Mutating an antibody Fv against a Spo0E-like protein

The target is a Spo0E-like sporulation regulatory protein from Clostridia.

Target sequence: MSKIVNITSKEDKDQKLQDIANSLQELKDVMAEVIEAYEEDNADSRKMDTLTEALDALEDAYEAVSDVLLEEL

Starting heavy chain (HC) and light chain (LC), each numbered sequentially: VH: EVQLVQSGAEVKKPGSSVKVSCKASGGTFRAFTISWVRQAPGQGLEWMGGIDLFSGTTNYAQKFQGRVTITADESTSTAYMELSSLRSEDTAVYYCARGNGKGESRKFASWGQGTLVTVSS VL: NFMLTQPHSVSESPGKTVTISCTRSSGNTRLRQAYWYQQRPGSAPTTVIYRNDKRPSGVPDRFSGSIDSSSNSASLTISGLKTEDEADYYCQSYDIVRSRNVFGGGTKLTVL

Computed backbone of the complex, before any changes:
């Protein structure tokens, strides 16, 4: 029997979910930088609102993932 | 119900630093965002900065960038705010306030009792 | 960051209705979420409205909130005013791009 028998399957899932949370945080950071660049270029308000909605969605996803990891359901 | 209890009042000299603590009881500490908000006598609320305890990420108001440091100790469920290079205009009541998880870091759902910091020579 | 502007003071008689405004400074983005806090003298603030129009448990339903994207503003409305409503009221919003909170200057409500 190889040592890859999944006796820690919960921990593997939790680690992958943690990796997802970390990636979502990075995406939030990059999205904020992109939005700030568009703001400096005076992008129209519909574009700015739409991009801000996308950033809100990334934050919602991040917090949903963290809620699962922290068992805050 | 989450409660936040802060350290006691302090009197400081100009040029020194102050470190105020905020101990949380109840809830899951790592799920919190802890913010620090100050109020000078007769003035309004002023957000200084905060920490997302899940990620450890800190964010500061531009006015305080470089002078304020926010930290937390999960083992004691305590957040800290340290303000350096104190001046008389830093005399204020300093509050900690808690945001919940689920994106509610923007809501200050619970507030500490406040810590008066007086800066005088 | 943007700024939030509130009237310095408002007053109204017991039993009546008052509305406190909170206007975001102009810019490329609009006010999307507003939060309201009550602070009685000598006390820490408490939340009375969150996410525009929601009340925490224990807050009377005579407290209500709204947001108006076209005027870039939020409003706190208190109906059936009671003398215990006399307090300072602060609006707050969040700059998600800069990860920073912004408070309005506060409004002193007097109940005469």
């Amino acid at each position: 029997m190889s040592k890859i028998v999944n006796i820690t399957s919960k921990e593997d899932k939790d680690q992958k979910l943690q990796d997802i949370a970390n990636s979502l945080q990075e995406l939030k950071d990059v999205m904020a930088e992109v939005i700030e660049a568009y703001e400096e270029d005076n992008a129209d308000s519909r574009k700015m609102d739409t991009l801000t909605e996308a950033l809100d969605a990334l934050e919602d996803a991040y917090e949903a993932v963290s809620d699962v990891l922290l068992e805050e359901l | 119900e989450v409660q936040l209890v802060q350290s006691g009042a302090e009197v400081k000299k100009p040029g020194s630093s102050v470190k105020v603590s905020c101990k949380a009881s109840g809830g899951t500490f790592r799920a919190f965002t802890i913010s620090w908000v100050r109020q000078a006598p007769g003035q309004g609320l002023e957000w200084m900065g905060g920490i997302d305890l899940f990620s450890g990420t800190t964010n500061y108001a531009q006015k305080f960038q470089g002078r304020v440091t926010i930290t937390a100790d999960e083992s004691t469920s305590t957040a800290y705010m340290e303000l350096s290079s104190l001046r008389s205009e830093d005399t204020a009541v300093y509050y900690c306030a808690r945001g919940n998880g689920k994106g509610e870091s923007r809501k200050f759902a619970s507030w500490g009792q406040g810590t008066l910091v007086t800066v005088s020579s | 960051n943007f700024m939030l502007t509130q009237p310095h003071s408002v007053s109204e008689s017991p039993g009546k209705t008052v509305t406190i405004s909170c206007t975001r400074s102009s810019g490329n983005t609009r006010l999307r979420q507003a939060y309201w806090y009550q602070q009685r003298p000598g006390s820490a603030p408490t939340t009375v409205i969150y996410r525009n129009d929601k009340r925490p448990s224990g807050v009377p339903d005579r407290f209500s909130g709204s947001i108006d994207s076209s005027s870039n503003s939020a409003s706190l409305t208190i109906s059936g005013l009671k003398t215990e409503d006399e307090a300072d009221y602060y609006c707050q919003s969040y700059d998600i791009v800069r990860s920073r909170n912004v408070f309005g200057g506060g409004t002193k409500l007097t109940v005469l």

All structures and binding outcomes here are computational predictions, and none has been measured.

Step 1 makes HC R30L and LC V97F. In the parent, the best design so far, HC R30 rests on target L70, and LC V97 on target A32, I35 and E36. Honestly, the mutant looks like a predicted step backward. It has no reliable pose, so neither mutation can be singled out, and the parent stays.

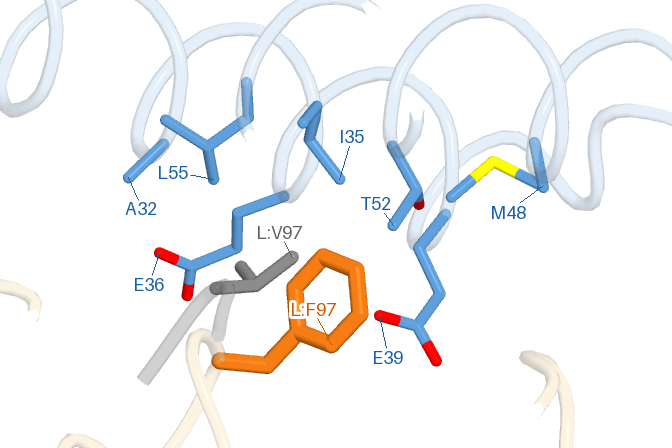
LC V97F near target A32, I35 and E36, with the old side chain gray, the new one orange and target residues blue. These views use one predicted model apiece and draw its polar contacts as dashes; the text counts only contacts that most of the models share.

Step 2 makes HC F54Q and LC N28Q. HC F54 lies against target Y62, S66, L69 and L70, and LC N28 against target M48. Under this variant, interaction is expected to be disfavoured. No dependable pose emerges, but polar glutamine plausibly suits the largely hydrophobic patch less well than phenylalanine.

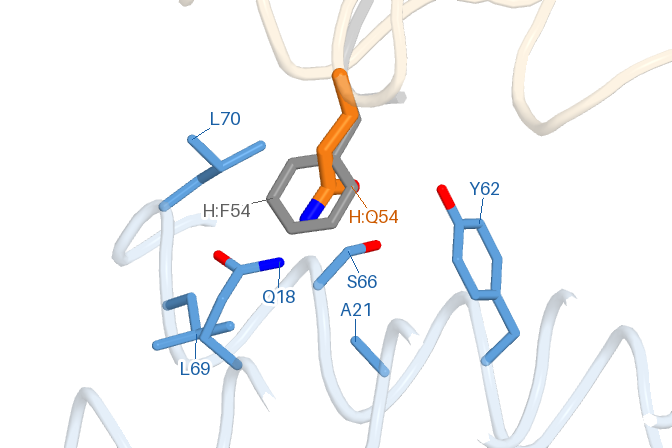
HC F54Q, overlaid on the parent's pose, near target Y62, S66, L69 and L70.

Step 3 makes HC F54M, K102T and R106K. HC F54 covers that same patch, HC K102 grazes target E63 and D67, and HC R106 forms a salt bridge with target D56. With these in place, predicted binding falls. The pose is too uncertain to show why.

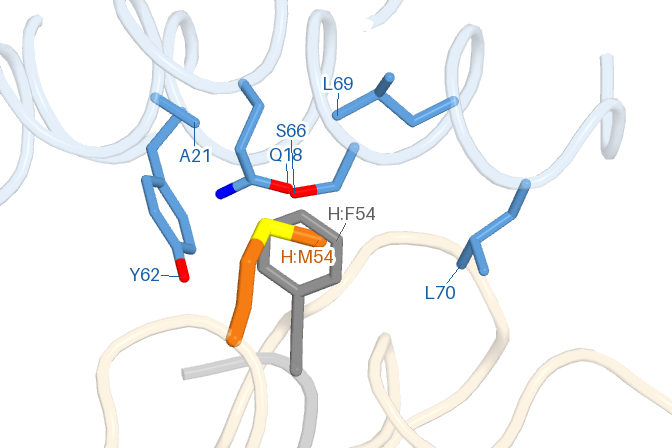
HC F54M near target Y62, S66, L69 and L70.

Step 4 makes HC D52K and LC R32Q. HC D52 hydrogen-bonds to target Y62, while LC R32 touches target E53 and salt-bridges to target D56. The prediction classes this mutant as affinity-reducing. Its placement is uncertain, though losing a positive charge beside acidic residues may contribute.

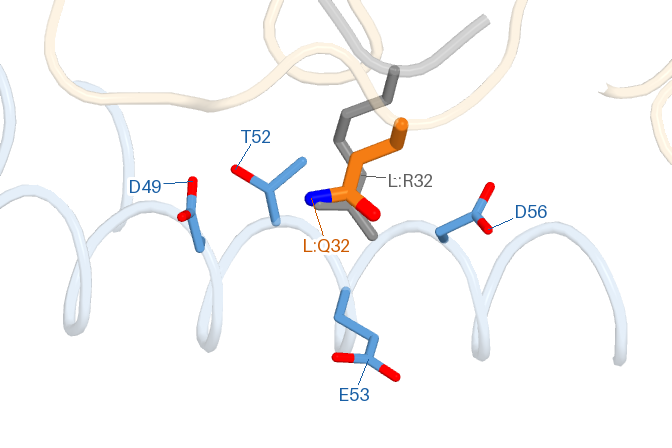
LC R32Q near target E53 and D56.

Step 5 makes HC G101R, HC K102R and LC N101Y. HC G101 grazes target D67, HC K102 grazes target E63 and D67, and LC N101 has no stable contact. The mutant looks like an improvement in the model and becomes the parent. Both arginines salt-bridge to target D67; HC R101 also hydrogen-bonds to target S66, and HC R102 lies against target E63 and A64. LC Y101 makes no lasting contact, so the likeliest explanation is that long, positive side chains reach this acidic stretch of helix, outweighing hydrogen bonds lost elsewhere.

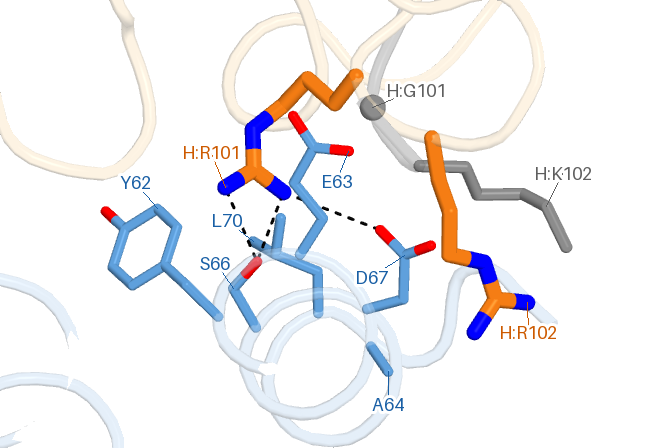
HC G101R and K102R near target E63, A64, S66 and D67.

Step 6 makes HC D52I and F54Y. HC D52 now only brushes target Y62, and HC F54 still covers its patch. Interaction is predicted to be disfavoured. HC I52 has no stable contact, while HC Y54 gains a hydrogen bond to target Q18 but loses target L69. The new bond may not repay the lost packing, although either mutation could be responsible.

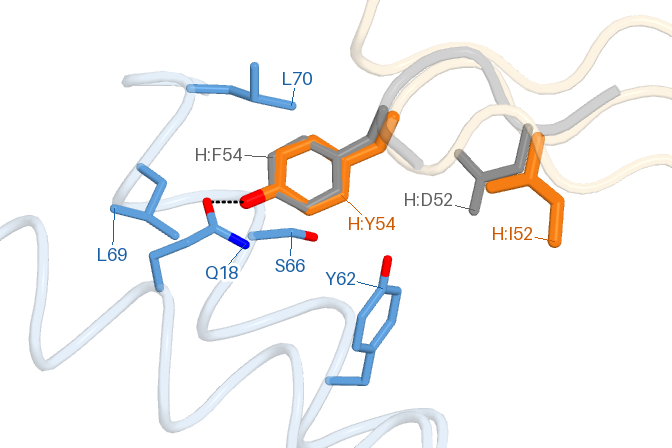
HC D52I and F54Y near target Q18, Y62 and L69.

Step 7 makes HC T33Y and LC T29Y. HC T33 has no consistent contact, and LC T29 touches target M48. With both tyrosines in place, predicted binding rises, and both are kept. LC Y29 spreads across target M48, D49 and T52, while HC Y33 finds no partner. Nearby, hydrogen bonds form from the LC R30 backbone to target D49 and from HC D52 to target Y62. Broader packing and better-seated neighbours may both help.

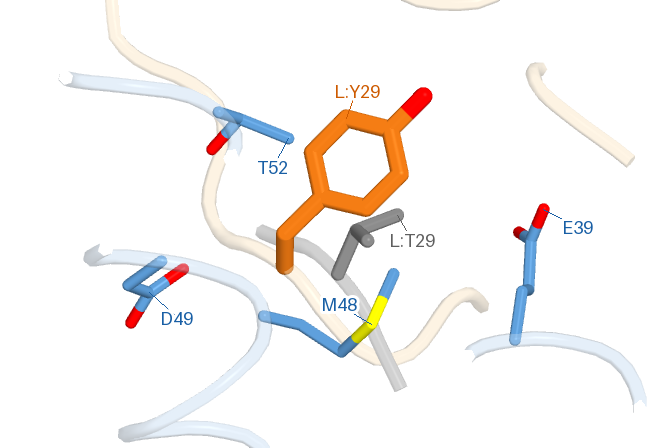
LC T29Y near target M48, D49 and T52.

Step 8 makes HC G103N and LC Y29S. The HC G103 backbone hydrogen-bonds to target E63, and LC Y29 packs as just described. The mutant is classed as roughly affinity-neutral in the model, so the parent stays. HC N103 only skims target D60 and E63, but LC S29 hydrogen-bonds to target E39. That bond and packing gained elsewhere may offset the lost ring.

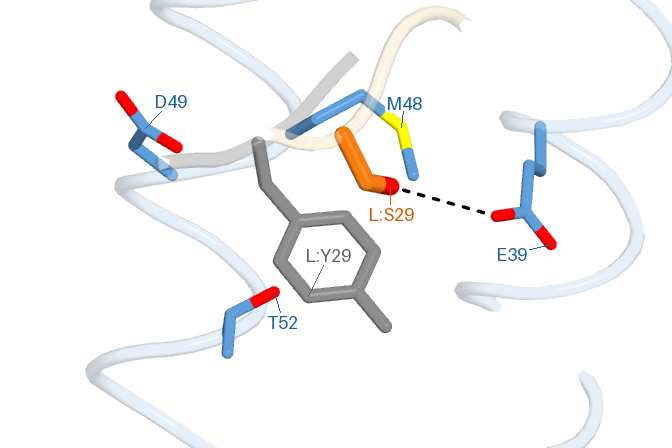
LC Y29S near target E39, M48, D49 and T52.

Step 9 makes HC R101G, HC R102E and LC I96Y. Both arginines pair with target D67, and LC I96 sits against target T52, L55 and E59. Honestly, this looks like a large predicted step backward. There is no trustworthy pose, but removing both positive charges and placing glutamate by an acidic surface is a likely cause.

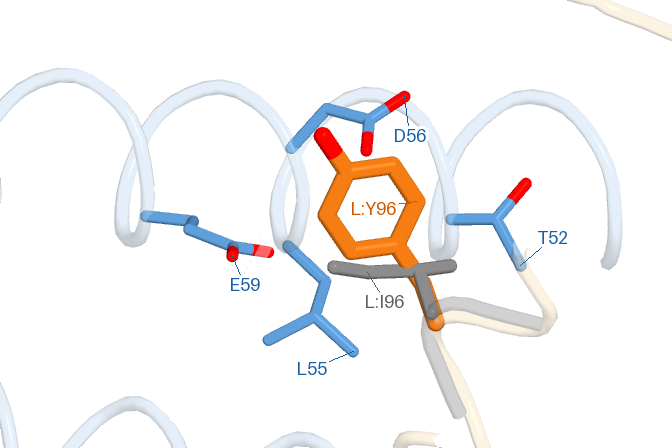
LC I96Y, overlaid on the parent's pose, near target T52, L55, D56 and E59.

Step 10 makes HC S55W, HC R101Y and LC R30K. HC S55 brushes target Y62, HC R101 bonds to target S66 and D67, and LC R30 salt-bridges to target D49. Under this variant, interaction is expected to be strongly disfavoured. The pose is unresolved. Tyrosine cannot replace arginine's salt bridge, though the other mutations may also cost something.

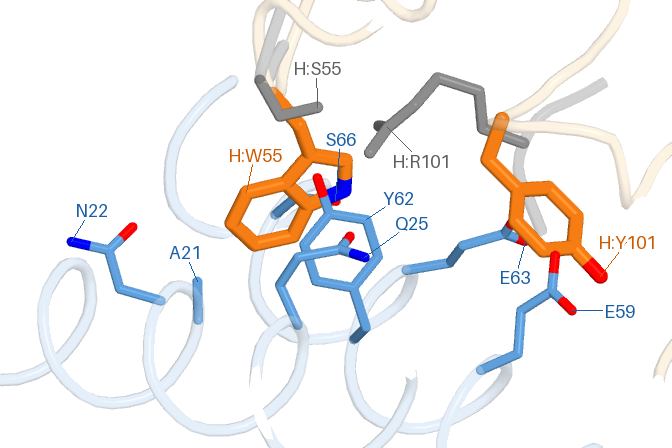
HC S55W and R101Y, overlaid on the parent's pose, near target Q25, Y62 and S66.

Step 11 makes HC R101N and R102Q, replacing the residues that hold target E63, S66 and D67. With the amides in place, predicted binding falls sharply, and no convincing pose remains. Only this pair changes, which suggests that hydrogen-bonding ability cannot substitute for arginine's charge and reach.

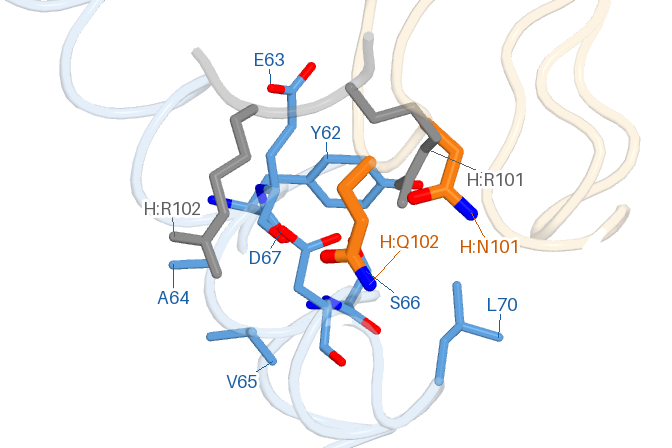
HC R101N and R102Q, overlaid on the parent's pose, near target E63, S66 and D67.

Step 12 makes LC Y94R and I96Y. LC Y94 barely reaches target E59, and LC I96 rests on target T52, L55 and E59. The prediction classes this mutant as affinity-enhancing, and it becomes the parent. LC R94 salt-bridges to target E59, while LC Y96 lies against target T52 and D56 and hydrogen-bonds to the latter. HC R106 gives up its bridges to target D56 and E59, so the light chain seems to take over this acidic site. LC I96Y also appears in step 9, which points to the heavy-chain mutations as the problem there.

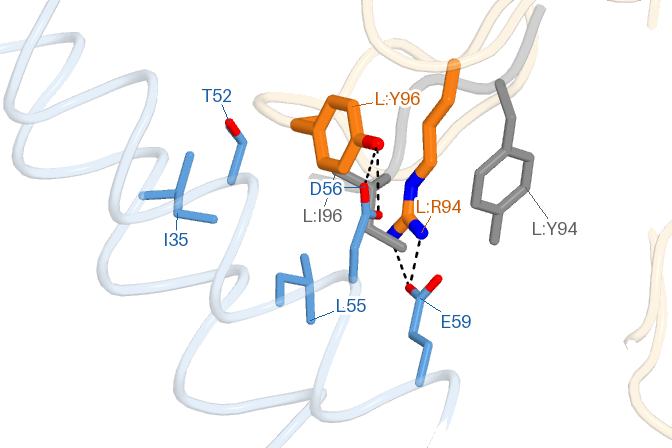
LC Y94R and I96Y near target T52, D56 and E59.

Step 13 makes HC S55T and R101N. HC S55 skims target Q25 and Y62, and HC R101 engages target E63, S66 and D67. The mutant looks like a step backward in the model. HC T55 settles against target Q25 and Y62, but HC N101 has no stable contact. The added packing apparently cannot make up for the lost arginine.

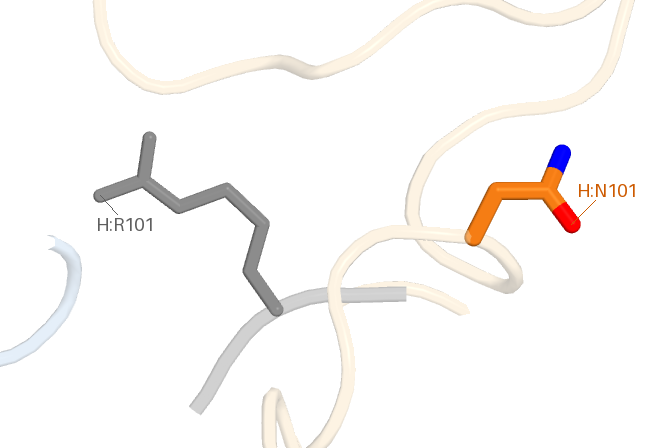
HC R101N, with the parent overlaid on the new pose and no target residue close enough to draw.

Step 14 makes HC R101T and R102M. HC R101 has the same partners, and HC R102 lies along target D60, E63 and A64. Interaction is predicted to be strongly disfavoured. Both replacements merely graze target E63. Methionine is long but uncharged, so length alone seems unable to rescue this pair.

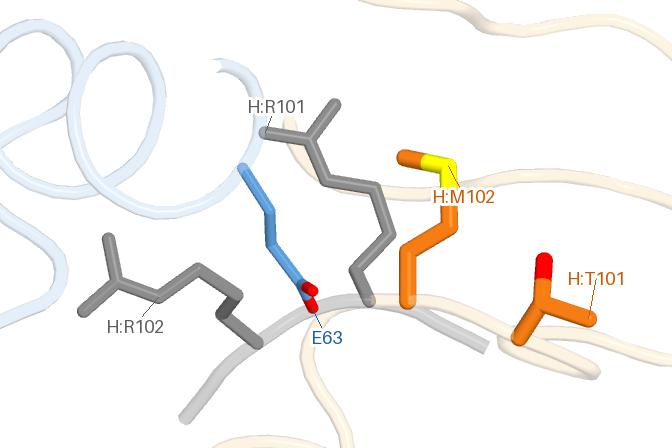
HC R101T and R102M near target E63, with the parent overlaid on the new pose.

Step 15 makes HC R106H, LC Q33F and LC R100Q. HC R106 now salt-bridges to target D67 and contacts target E72, LC Q33 hydrogen-bonds to target D56, and LC R100 has no regular partner. With these in place, predicted binding rises, and all three are kept. Their own contacts do not explain it: LC F33 brushes target D56, and the others touch nothing consistently. The benefit may be indirect, since HC R102 regains its salt bridge to target D67 and HC K107 forms one with target E63.

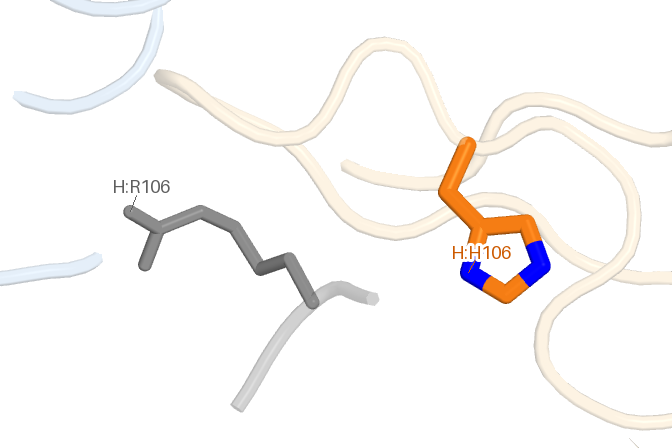
HC R106H, with the parent overlaid on the new pose and no target residue close enough to draw.

The best design therefore carries HC T33Y, G101R, K102R and R106H, with LC T29Y, Q33F, Y94R, I96Y, R100Q and N101Y. It is predicted to bind far better than the start, with a confidently modelled interface.

Final sequences: VH: EVQLVQSGAEVKKPGSSVKVSCKASGGTFRAFYISWVRQAPGQGLEWMGGIDLFSGTTNYAQKFQGRVTITADESTSTAYMELSSLRSEDTAVYYCARGNRRGESHKFASWGQGTLVTVSS VL: NFMLTQPHSVSESPGKTVTISCTRSSGNYRLRFAYWYQQRPGSAPTTVIYRNDKRPSGVPDRFSGSIDSSSNSASLTISGLKTEDEADYYCQSRDYVRSQYVFGGGTKLTVL

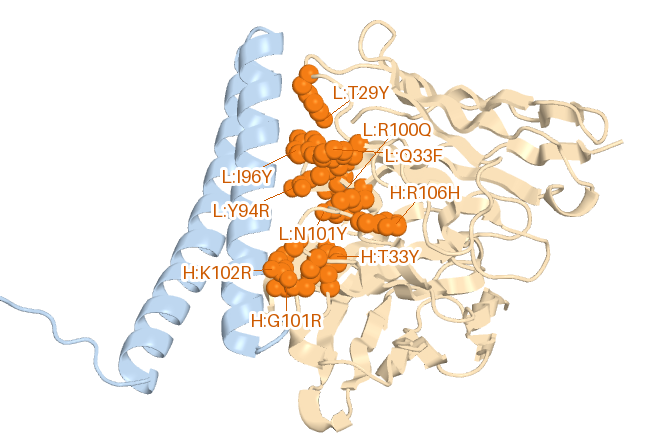
The final complex, with the target pale blue, the binder pale orange and side chains that differ from the start as orange spheres.

The predictions favour well-placed positive charge along this target's acidic helical surface. The clearest case is arginine at HC 101 and 102, facing target E63, S66 and D67; every variant that replaces one or both with neutral or acidic residues fares worse. Arginines at LC 32 and 94 serve target D56 and E59, with tyrosine at LC 96 alongside. Placement seems to matter more than total charge, since HC R106 and LC R100 can go.

At the hydrophobic patches, the predictions favour keeping phenylalanine at HC 54, against target Y62, L69 and L70, although its replacements are never tested alone. LC 29 appears more tolerant, taking either tyrosine against target M48 or serine bonded to target E39. Above all, they argue against trading the salt bridges to target D67 for neutral polar groups or extra packing.